The target is a peptidyl-prolyl cis-trans isomerase from Undibacterium, a type of enzyme that speeds rotation of the peptide bond preceding proline.

Target sequence: MRSRLLAALLSLLAISALPVQAQTSASTEASSIINNGLQKLDVKTGSGKELQSGNIAIVHYTGWIYDSFAPRERGTQFDSSVGRGVFSFPVGAGKVIKGWDQGVVGMKVGGKRTLIVPSEMAYGARGAGAMIPPHSTLIFDIELLDVR

Starting design, a 93-residue minibinder: DEEVEELIEKAFAIHLSNFAKEYRNNKSAFREYRRDFQEYMERLIENGDGDDPSFPGSSGDNSPEAKKKRRKFYKKLQKRQEKLFELLEKLIQ

Computed backbone of the complex, before any changes:
Amino acid sequence: MRSRLLAALLSLLAISALPVQAQTSASTEASSIINNGLQKLDVKTGSGKELQSGNIAIVHYTGWIYDSFAPRERGTQFDSSVGRGVFSFPVGAGKVIKGWDQGVVGMKVGGKRTLIVPSEMAYGARGAGAMIPPHSTLIFDIELLDVR
Amino acid sequence: DEEVEELIEKAFAIHLSNFAKEYRNNKSAFREYRRDFQEYMERLIENGDGDDPSFPGSSGDNSPEAKKKRRKFYKKLQKRQEKLFELLEKLIQ
């Protein structure tokens, strides 16, 4: 049983910034790395083949407008492969937005990664269609199904 | 139809909120963004496209009637956004 000594230490060290740390960096335990504004959060580490630049990735994804006030920052959904079938693309080939080409590298088959993509690595000042205005930050959930 | 329009309105509202938060103290960046948004809206209005892959529930219907209906919605949305930009400009230093 945890003693009253443990409770006293917690109250004395109410600077246990763990609650504040958890609020400000709740995604850190998933080995997320902030790089050039691109944020990567591994929700699940896969056990299969590792995805590298030059491979063909087979994925399911869902994309939302990033919203810091929404549950899990997922605002309005603008696209999803779920219900349409898997999506395939060559990694590092400029066939998808930059945030994807860089952000999926190192995923392993069976893995799930969340990407928060700044507009400079997405659709930029031009935007894309009616759902993605200029300068939109995007958030994606990506599941790696296969590597070829 | 009405569900898709509501999704677009929500996306724009989220985007504007994010923008206001990021650029609240930079009038030059605000004006550049406003210009980019104006050009974007003009493209949406001009095209009236239903084949936008980022547009959930899009029928892909590009008949003249469907395009006209979408253009009318985009013009209404453009006017709303311009009014919001006018209000925001008063708050930006």

The site consists mostly of loops. The binder's first helix lies along target Ile65 to Ser68, Thr76 and Met131 to Ser136, while its second helix and the following loop meet the stretch from target Arg126 to His135. All structures and binding effects here are calculated estimates that experiments would have to confirm. Every change is made in the binder and compared with the current lead, initially the starting design.

## Step 1

What happens with Tyr40 to Asn and Asp52 to Tyr?

Prediction: Computed binding goes down sharply, and no reliable complex emerges. In the lead, Tyr40 on helix 2 hydrogen-bonds to the backbone of target Gly129 and Ala130 and rests against Pro133 and Pro134. Loop residue Asp52 also bonds to target Gly129. Asn is probably too short to replace Tyr, though either change could be responsible.

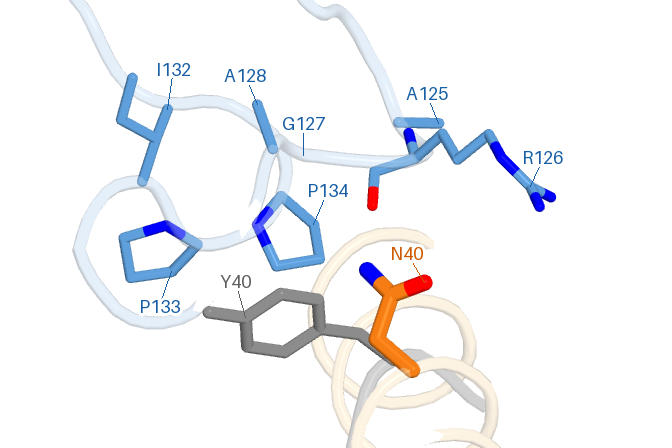
Tyr40 to Asn, overlaid on the earlier pose near target Arg126, Pro133 and Pro134, with the old side chain gray, the new one orange and target residues blue. Only one of the repeated predictions is pictured each time, with dashes for its possible hydrogen bonds; a bond that most other predictions lack is treated as absent in the text.

## Step 2

How do Arg43 to His and Phe55 to Thr fare?

Prediction: The pair is strongly disfavored by the calculation, which finds no dependable pose. Arg43 on helix 2 lies against target Arg126 and bonds to its backbone despite their like charges. Loop residue Phe55 contacts target Met131. Both replacements have less reach, which may cost these contacts.

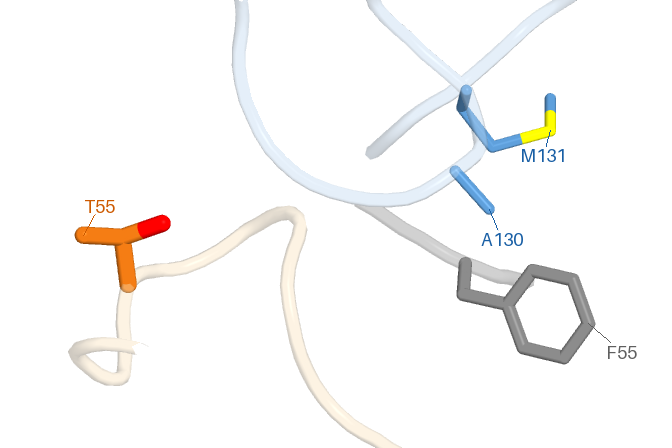
Phe55 to Thr, overlaid on the earlier pose beside target Ala130 and Met131.

## Step 3

What follows from Leu7 to Lys, Pro53 to Glu, Ser54 to Pro and Ser58 to Glu?

Prediction: Predicted affinity rises, and this variant becomes the current lead. Where Ser54 only grazed target Ala128, Pro54 nestles against Phe78, Tyr123, Ala128 and Ile132, with a backbone hydrogen bond to Tyr123. Binder Phe55 now reaches target Tyr61 and Trp100, and binder Asp52 forms a salt bridge with target Arg126.

Lys7 keeps leucine's contacts with target Thr76 and Met131, and neither glutamate makes steady contact. A loop better seated in this aromatic pocket is a plausible explanation, but no change is tested alone.

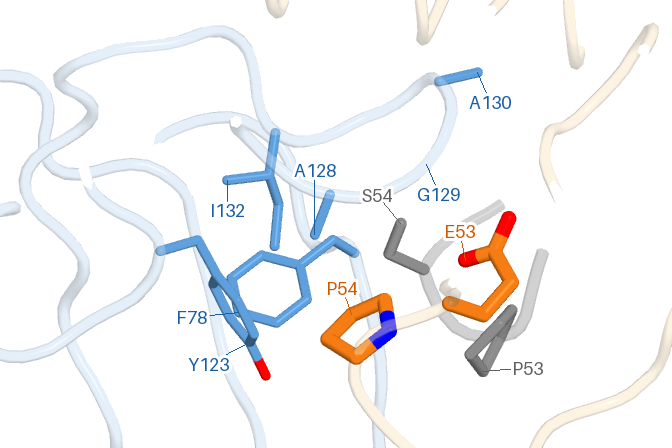
Ser54 to Pro and Pro53 to Glu near target Phe78, Tyr123 and Ile132, with the old binder overlaid on the new pose.

## Step 4

What do Ile8 to Val and Ile14 to Lys do on helix 1?

Prediction: Predicted affinity decreases. Val8 only brushes target Ala130, which Ile8 pressed against. Lys14 gains a salt bridge to target Asp67 but gives up isoleucine's packing on Asp67 and Gly75. The charge pair apparently cannot offset the looser fit.

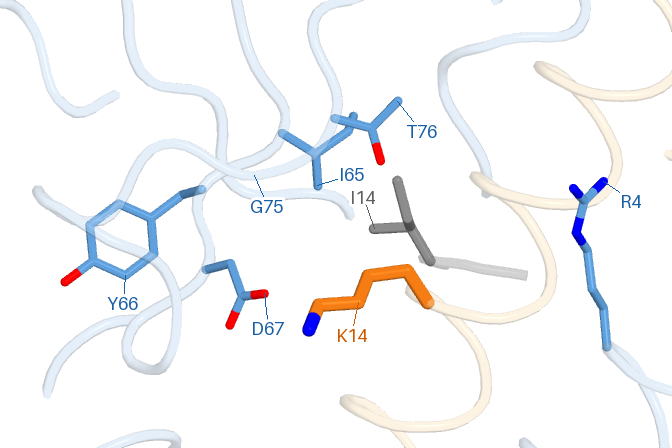
Ile14 to Lys near target Ile65, Asp67 and Gly75.

## Step 5

What is the effect of Glu22 to Leu, Arg24 to Trp, Arg43 to Tyr and Leu77 to Asn?

Prediction: This is expected to be a much weaker binder, with no trustworthy pose. Of the four original residues, only Arg43 has a substantial target contact, at Arg126. It is a suspect again, although Asn77 could also destabilize helix 3.

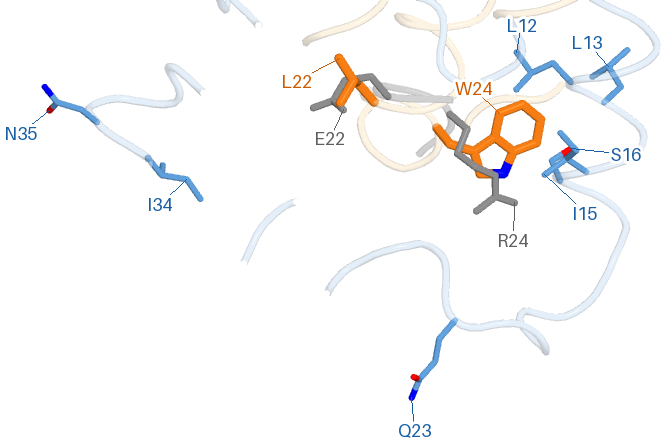
Arg24 to Trp and Glu22 to Leu near target Leu12 and Ile15.

## Step 6

How does the design respond to Leu16 to Phe, Leu44 to Phe, Phe55 to Asp and Gln81 to Leu?

Prediction: Predicted affinity falls steeply, and the complex cannot be placed with confidence. In the lead, Phe55 sits among target Tyr61, Phe78, Phe87, Trp100 and Phe140, where burying a carboxylate should be costly. Phe44 might also crowd target Ala130. Positions 16 and 81 had no steady contact.

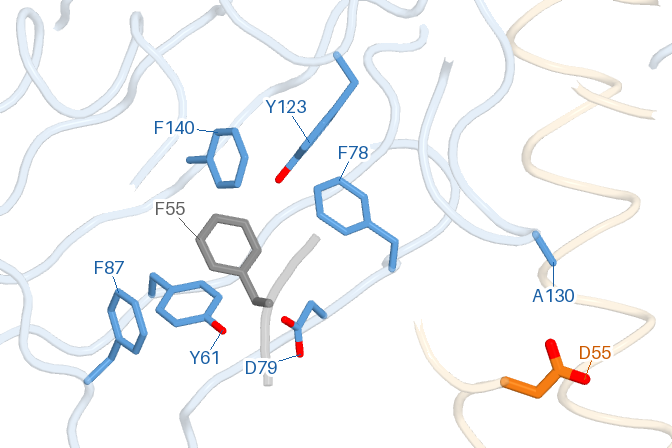
Phe55 to Asp, overlaid on the earlier pose among target Tyr61, Phe78, Phe87 and Phe140.

## Step 7

What comes of Lys7 to Pro and Asp36 to Glu?

Prediction: Computed binding drops a long way, leaving no credible pose. Proline may distort helix 1 where Lys7 meets target Thr76 and Met131. On helix 2, the longer Glu could upset the hydrogen bond from Asp36 to target His135.

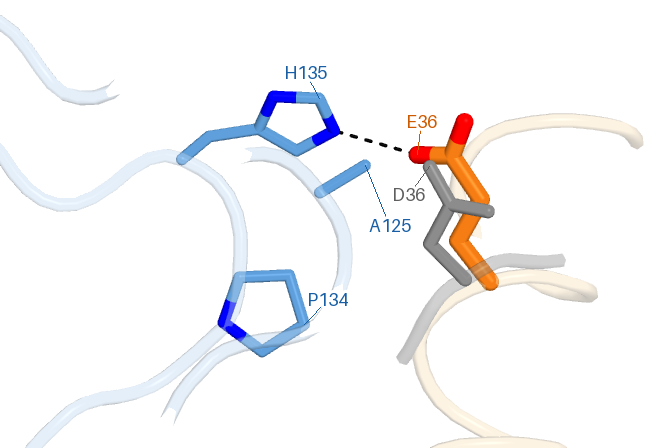
Asp36 to Glu beside target Ala125, Pro134 and His135.

## Step 8

Where do Ile14 to Tyr and Ala20 to Gln leave the design?

Prediction: They are disfavored by the calculation. Tyr14 keeps contact with target Asp67 but loses Gly75, and Gln20 on the same helix only skims target Leu12, where Ala20 fitted closely. Larger side chains seem to fit less well here.

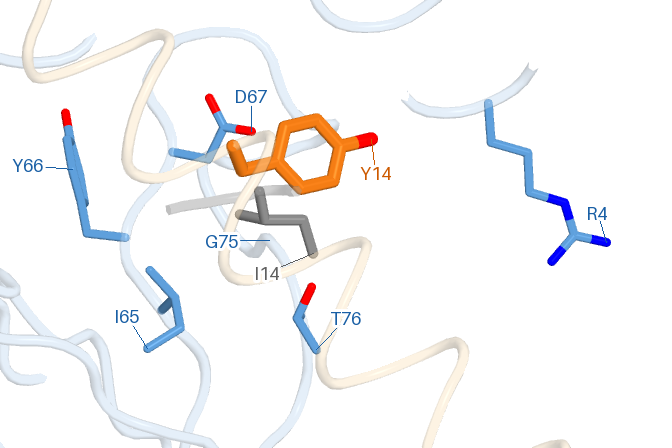
Ile14 to Tyr near target Ile65, Asp67 and Gly75.

## Step 9

What results from Leu44 to Val and Asp49 to Gln?

Prediction: Computed binding goes down. Val44 no longer reaches target Ala130, and loop position 49 remains marginal. Binder Lys7 and Ile8 also lose their contacts with target Met131 and Ala130, respectively. Leucine's length may help hold this target loop.

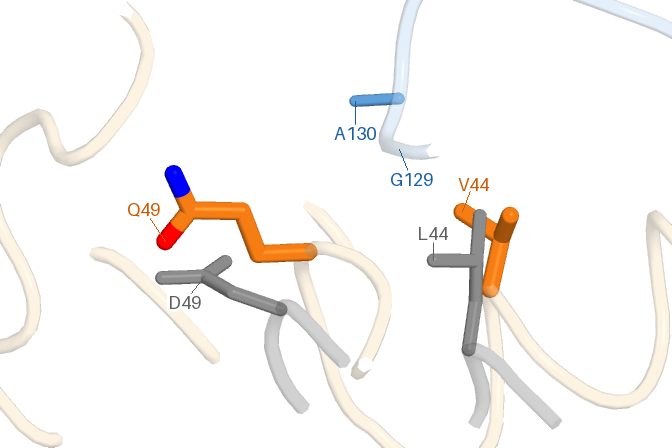
Leu44 to Val and Asp49 to Gln beside target Gly129 and Ala130.

## Step 10

What happens on helix 1 with Glu6 to Tyr and His15 to Val?

Prediction: Predicted affinity increases, and both changes are carried forward. Val15 stays against target Pro133 and Ser136 but lacks histidine's hydrogen bonds to Pro134 and Ser136. Position 6 makes no steady contact before or after. A compact nonpolar group may suit the proline surface, but the contacts do not readily explain the gain.

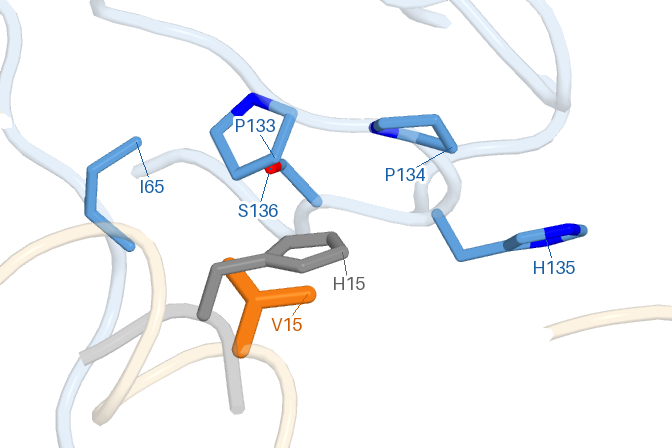
His15 to Val beside target Pro133, Pro134 and Ser136.

## Step 11

How do Ala11 to Leu and Asn18 to Gln fare?

Prediction: A far weaker binder is expected. Leu11 presses on target Ile65, Met131 and Pro133, which alanine only grazed, but Gln18 loses asparagine's hydrogen bond to the backbone of target Tyr66. The pose shifts and neighboring helix 1 contacts disappear, suggesting that the longer side chains displace the helix.

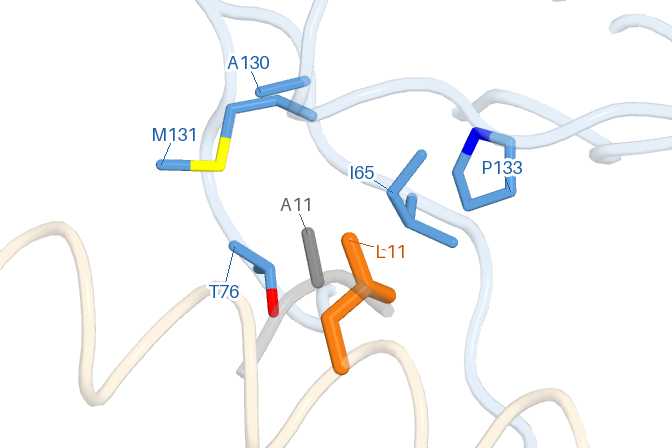
Ala11 to Leu among target Ile65, Thr76, Met131 and Pro133.

## Step 12

What do Lys7 to Leu, Ala11 to Leu, Phe55 to Tyr and Glu58 to Ser do together?

Prediction: Predicted affinity falls greatly. Tyr55 adds contacts with target Ala128 and Ile132, but the binder shifts, and position 7 leaves target Thr76 and Met131. Position 58 stays out of contact. Leu7 made those contacts in the starting design, so suspicion falls more on Leu11, now present in two displaced poses.

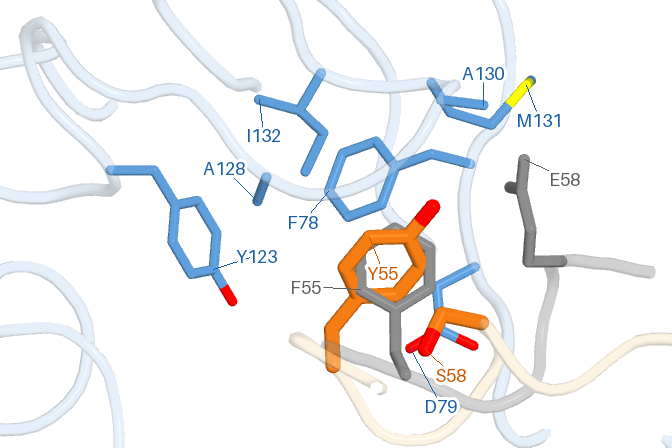
Phe55 to Tyr and Glu58 to Ser near target Phe78, Asp79 and Ile132.

## Step 13

What follows from Ile14 to Leu, Leu77 to Ile, Arg80 to Ser and Leu88 to Ile?

Prediction: The calculation strongly disfavors this set. Leu14 keeps target Ile65 and Asp67 but loses Gly75, Ile88 loses target Leu12, and binder Tyr40 drops its bond to target Ala130. These losses seem small for such an outcome. The three helix 3 replacements all favor a helix less, which may contribute.

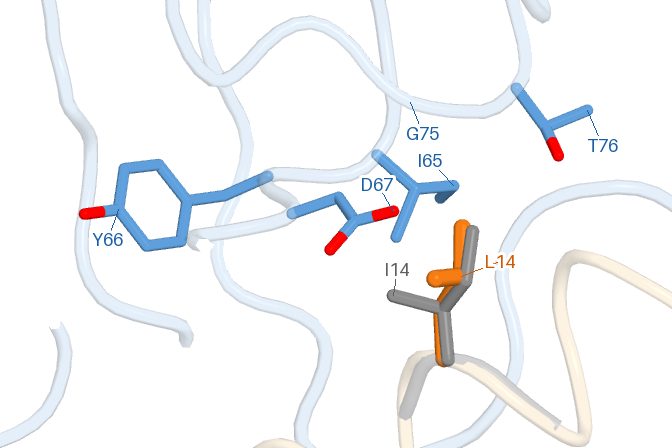
Ile14 to Leu near target Ile65, Asp67 and Gly75.

## Step 14

What is the effect of Ala11 to Asn, Phe12 to Leu, Asp49 to Ala and Glu53 to Asp?

Prediction: Computed binding is about the same, so the lead stays. Asn11 hydrogen-bonds to target Thr76 and the Met131 backbone, and Ala49 settles against target Gly129 and Ala130. Meanwhile, Leu12 retreats from target Pro133, and the salt bridge from binder Asp52 to target Arg126 is lost. Gains and losses may cancel.

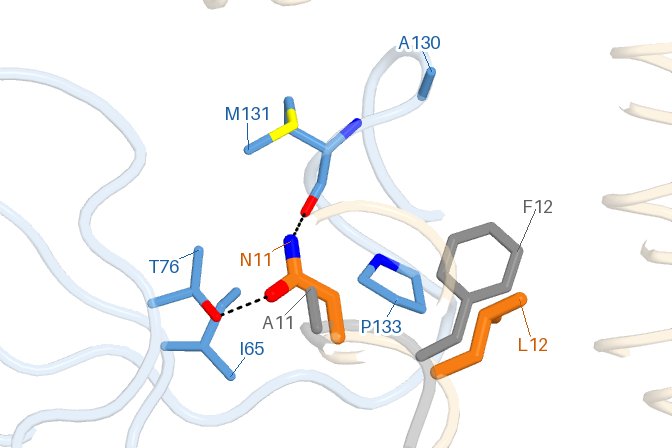
Ala11 to Asn and Phe12 to Leu near target Thr76, Met131 and Pro133.

## Step 15

What comes of Lys76 to Asp and Leu77 to Asp on helix 3?

Prediction: Predicted affinity decreases greatly. Neither position has steady target contact, yet the pose shifts and binder Lys7 and Ile8 lose their partners. Adjacent aspartates probably weaken helix 3, disturbing the interface indirectly.

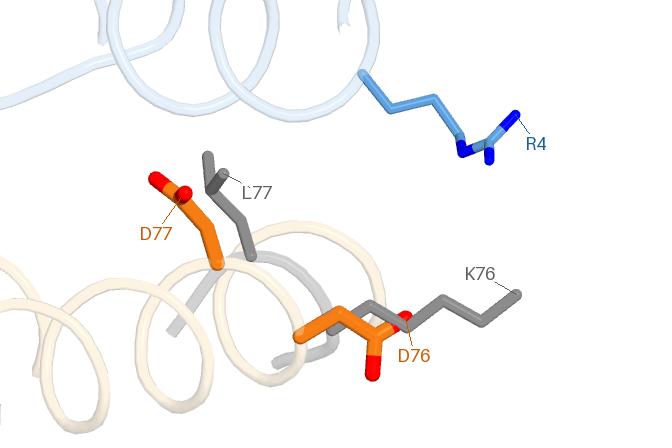
Leu77 to Asp and Lys76 to Asp, shown with target Arg4.

## Step 16

How does the design respond to Val4 to Phe, Phe12 to Gln, Phe19 to Lys and Lys21 to Glu, all on helix 1?

Prediction: Computed binding goes up, making this the current lead. Lys19 gains contact with target His135, Phe4 brushes target Ala130 and Met131, and Gln12 keeps phenylalanine's place against target Pro133. Glu21 gives up only glancing contacts. Broader coverage of the target loop may help, though no single change can be credited.

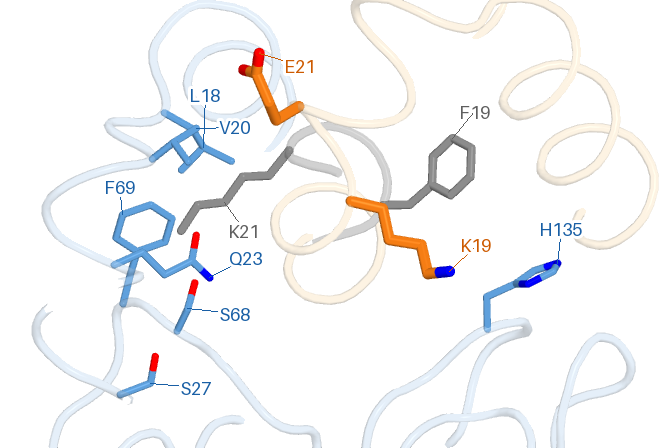
Lys21 to Glu and Phe19 to Lys near target Ser68 and His135.

## Step 17

What results from Glu9 to Arg, Lys10 to His, Ala11 to Ile and Phe55 to His?

Prediction: Predicted affinity is essentially unchanged, and the changes are not kept. Ile11 adds contacts with target Ile65 and Met131, so bulk alone cannot explain the Leu11 results. His55 trades target Tyr61, Val96 and Trp100 for Phe78 and a hydrogen bond to Asp79. His10 contacts target Arg4, while Arg9 has no steady partner.

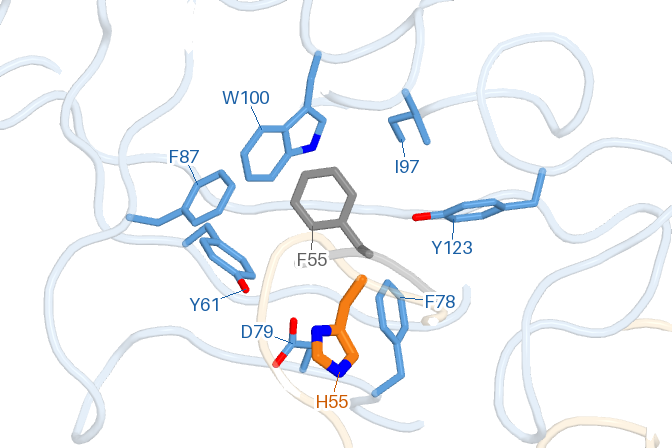
Phe55 to His among target Tyr61, Phe78, Asp79 and Trp100.

## The overall lead

The best design combines steps 3, 10 and 16. It has a confidently modelled interface and is expected to be a much stronger binder than the starting design.

Final sequence: DEEFEYKIEKAQAIVLSNKAEEYRNNKSAFREYRRDFQEYMERLIENGDGDDEPFPGESGDNSPEAKKKRRKFYKKLQKRQEKLFELLEKLIQ

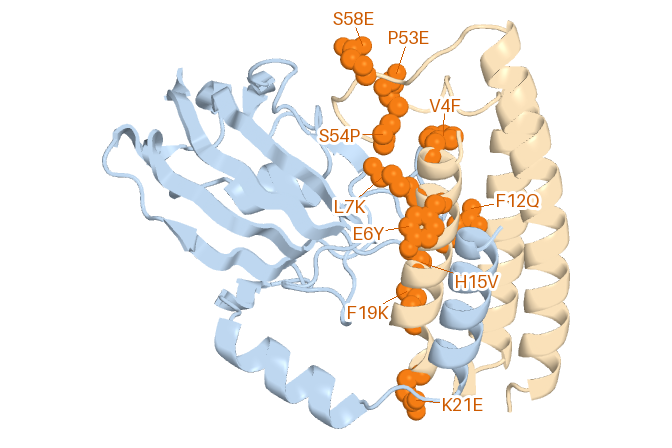
The final complex, with the target pale blue, the binder pale orange and side chains that differ from the start as orange spheres.

## What this target wants

The predictions favor close coverage of the target loop from Arg126 to Ser136. Helix 2 supplies Tyr40 and Arg43 for backbone hydrogen bonds, Asp36 for target His135, and nonpolar Leu44 for target Ala130. In the binder's loop, the favored arrangement puts Pro54 against target Ile132 and Phe55 in the aromatic pocket, where His is tolerated in one combination.

On helix 1, the calculation favors Ile at 8 and 14, compact Val at 15, Asn18 for the target Tyr66 backbone, and long Lys side chains at 7 and 19. Position 11 accommodates Ala, Asn or Ile.

Disfavored designs carry Leu at 11, Pro at 7, Thr, Asp or Tyr at 55, or replacements for Ile14, Tyr40, Arg43, Leu44 or the noncontacting Leu77. Because all changes come in groups, these individual preferences remain inferences.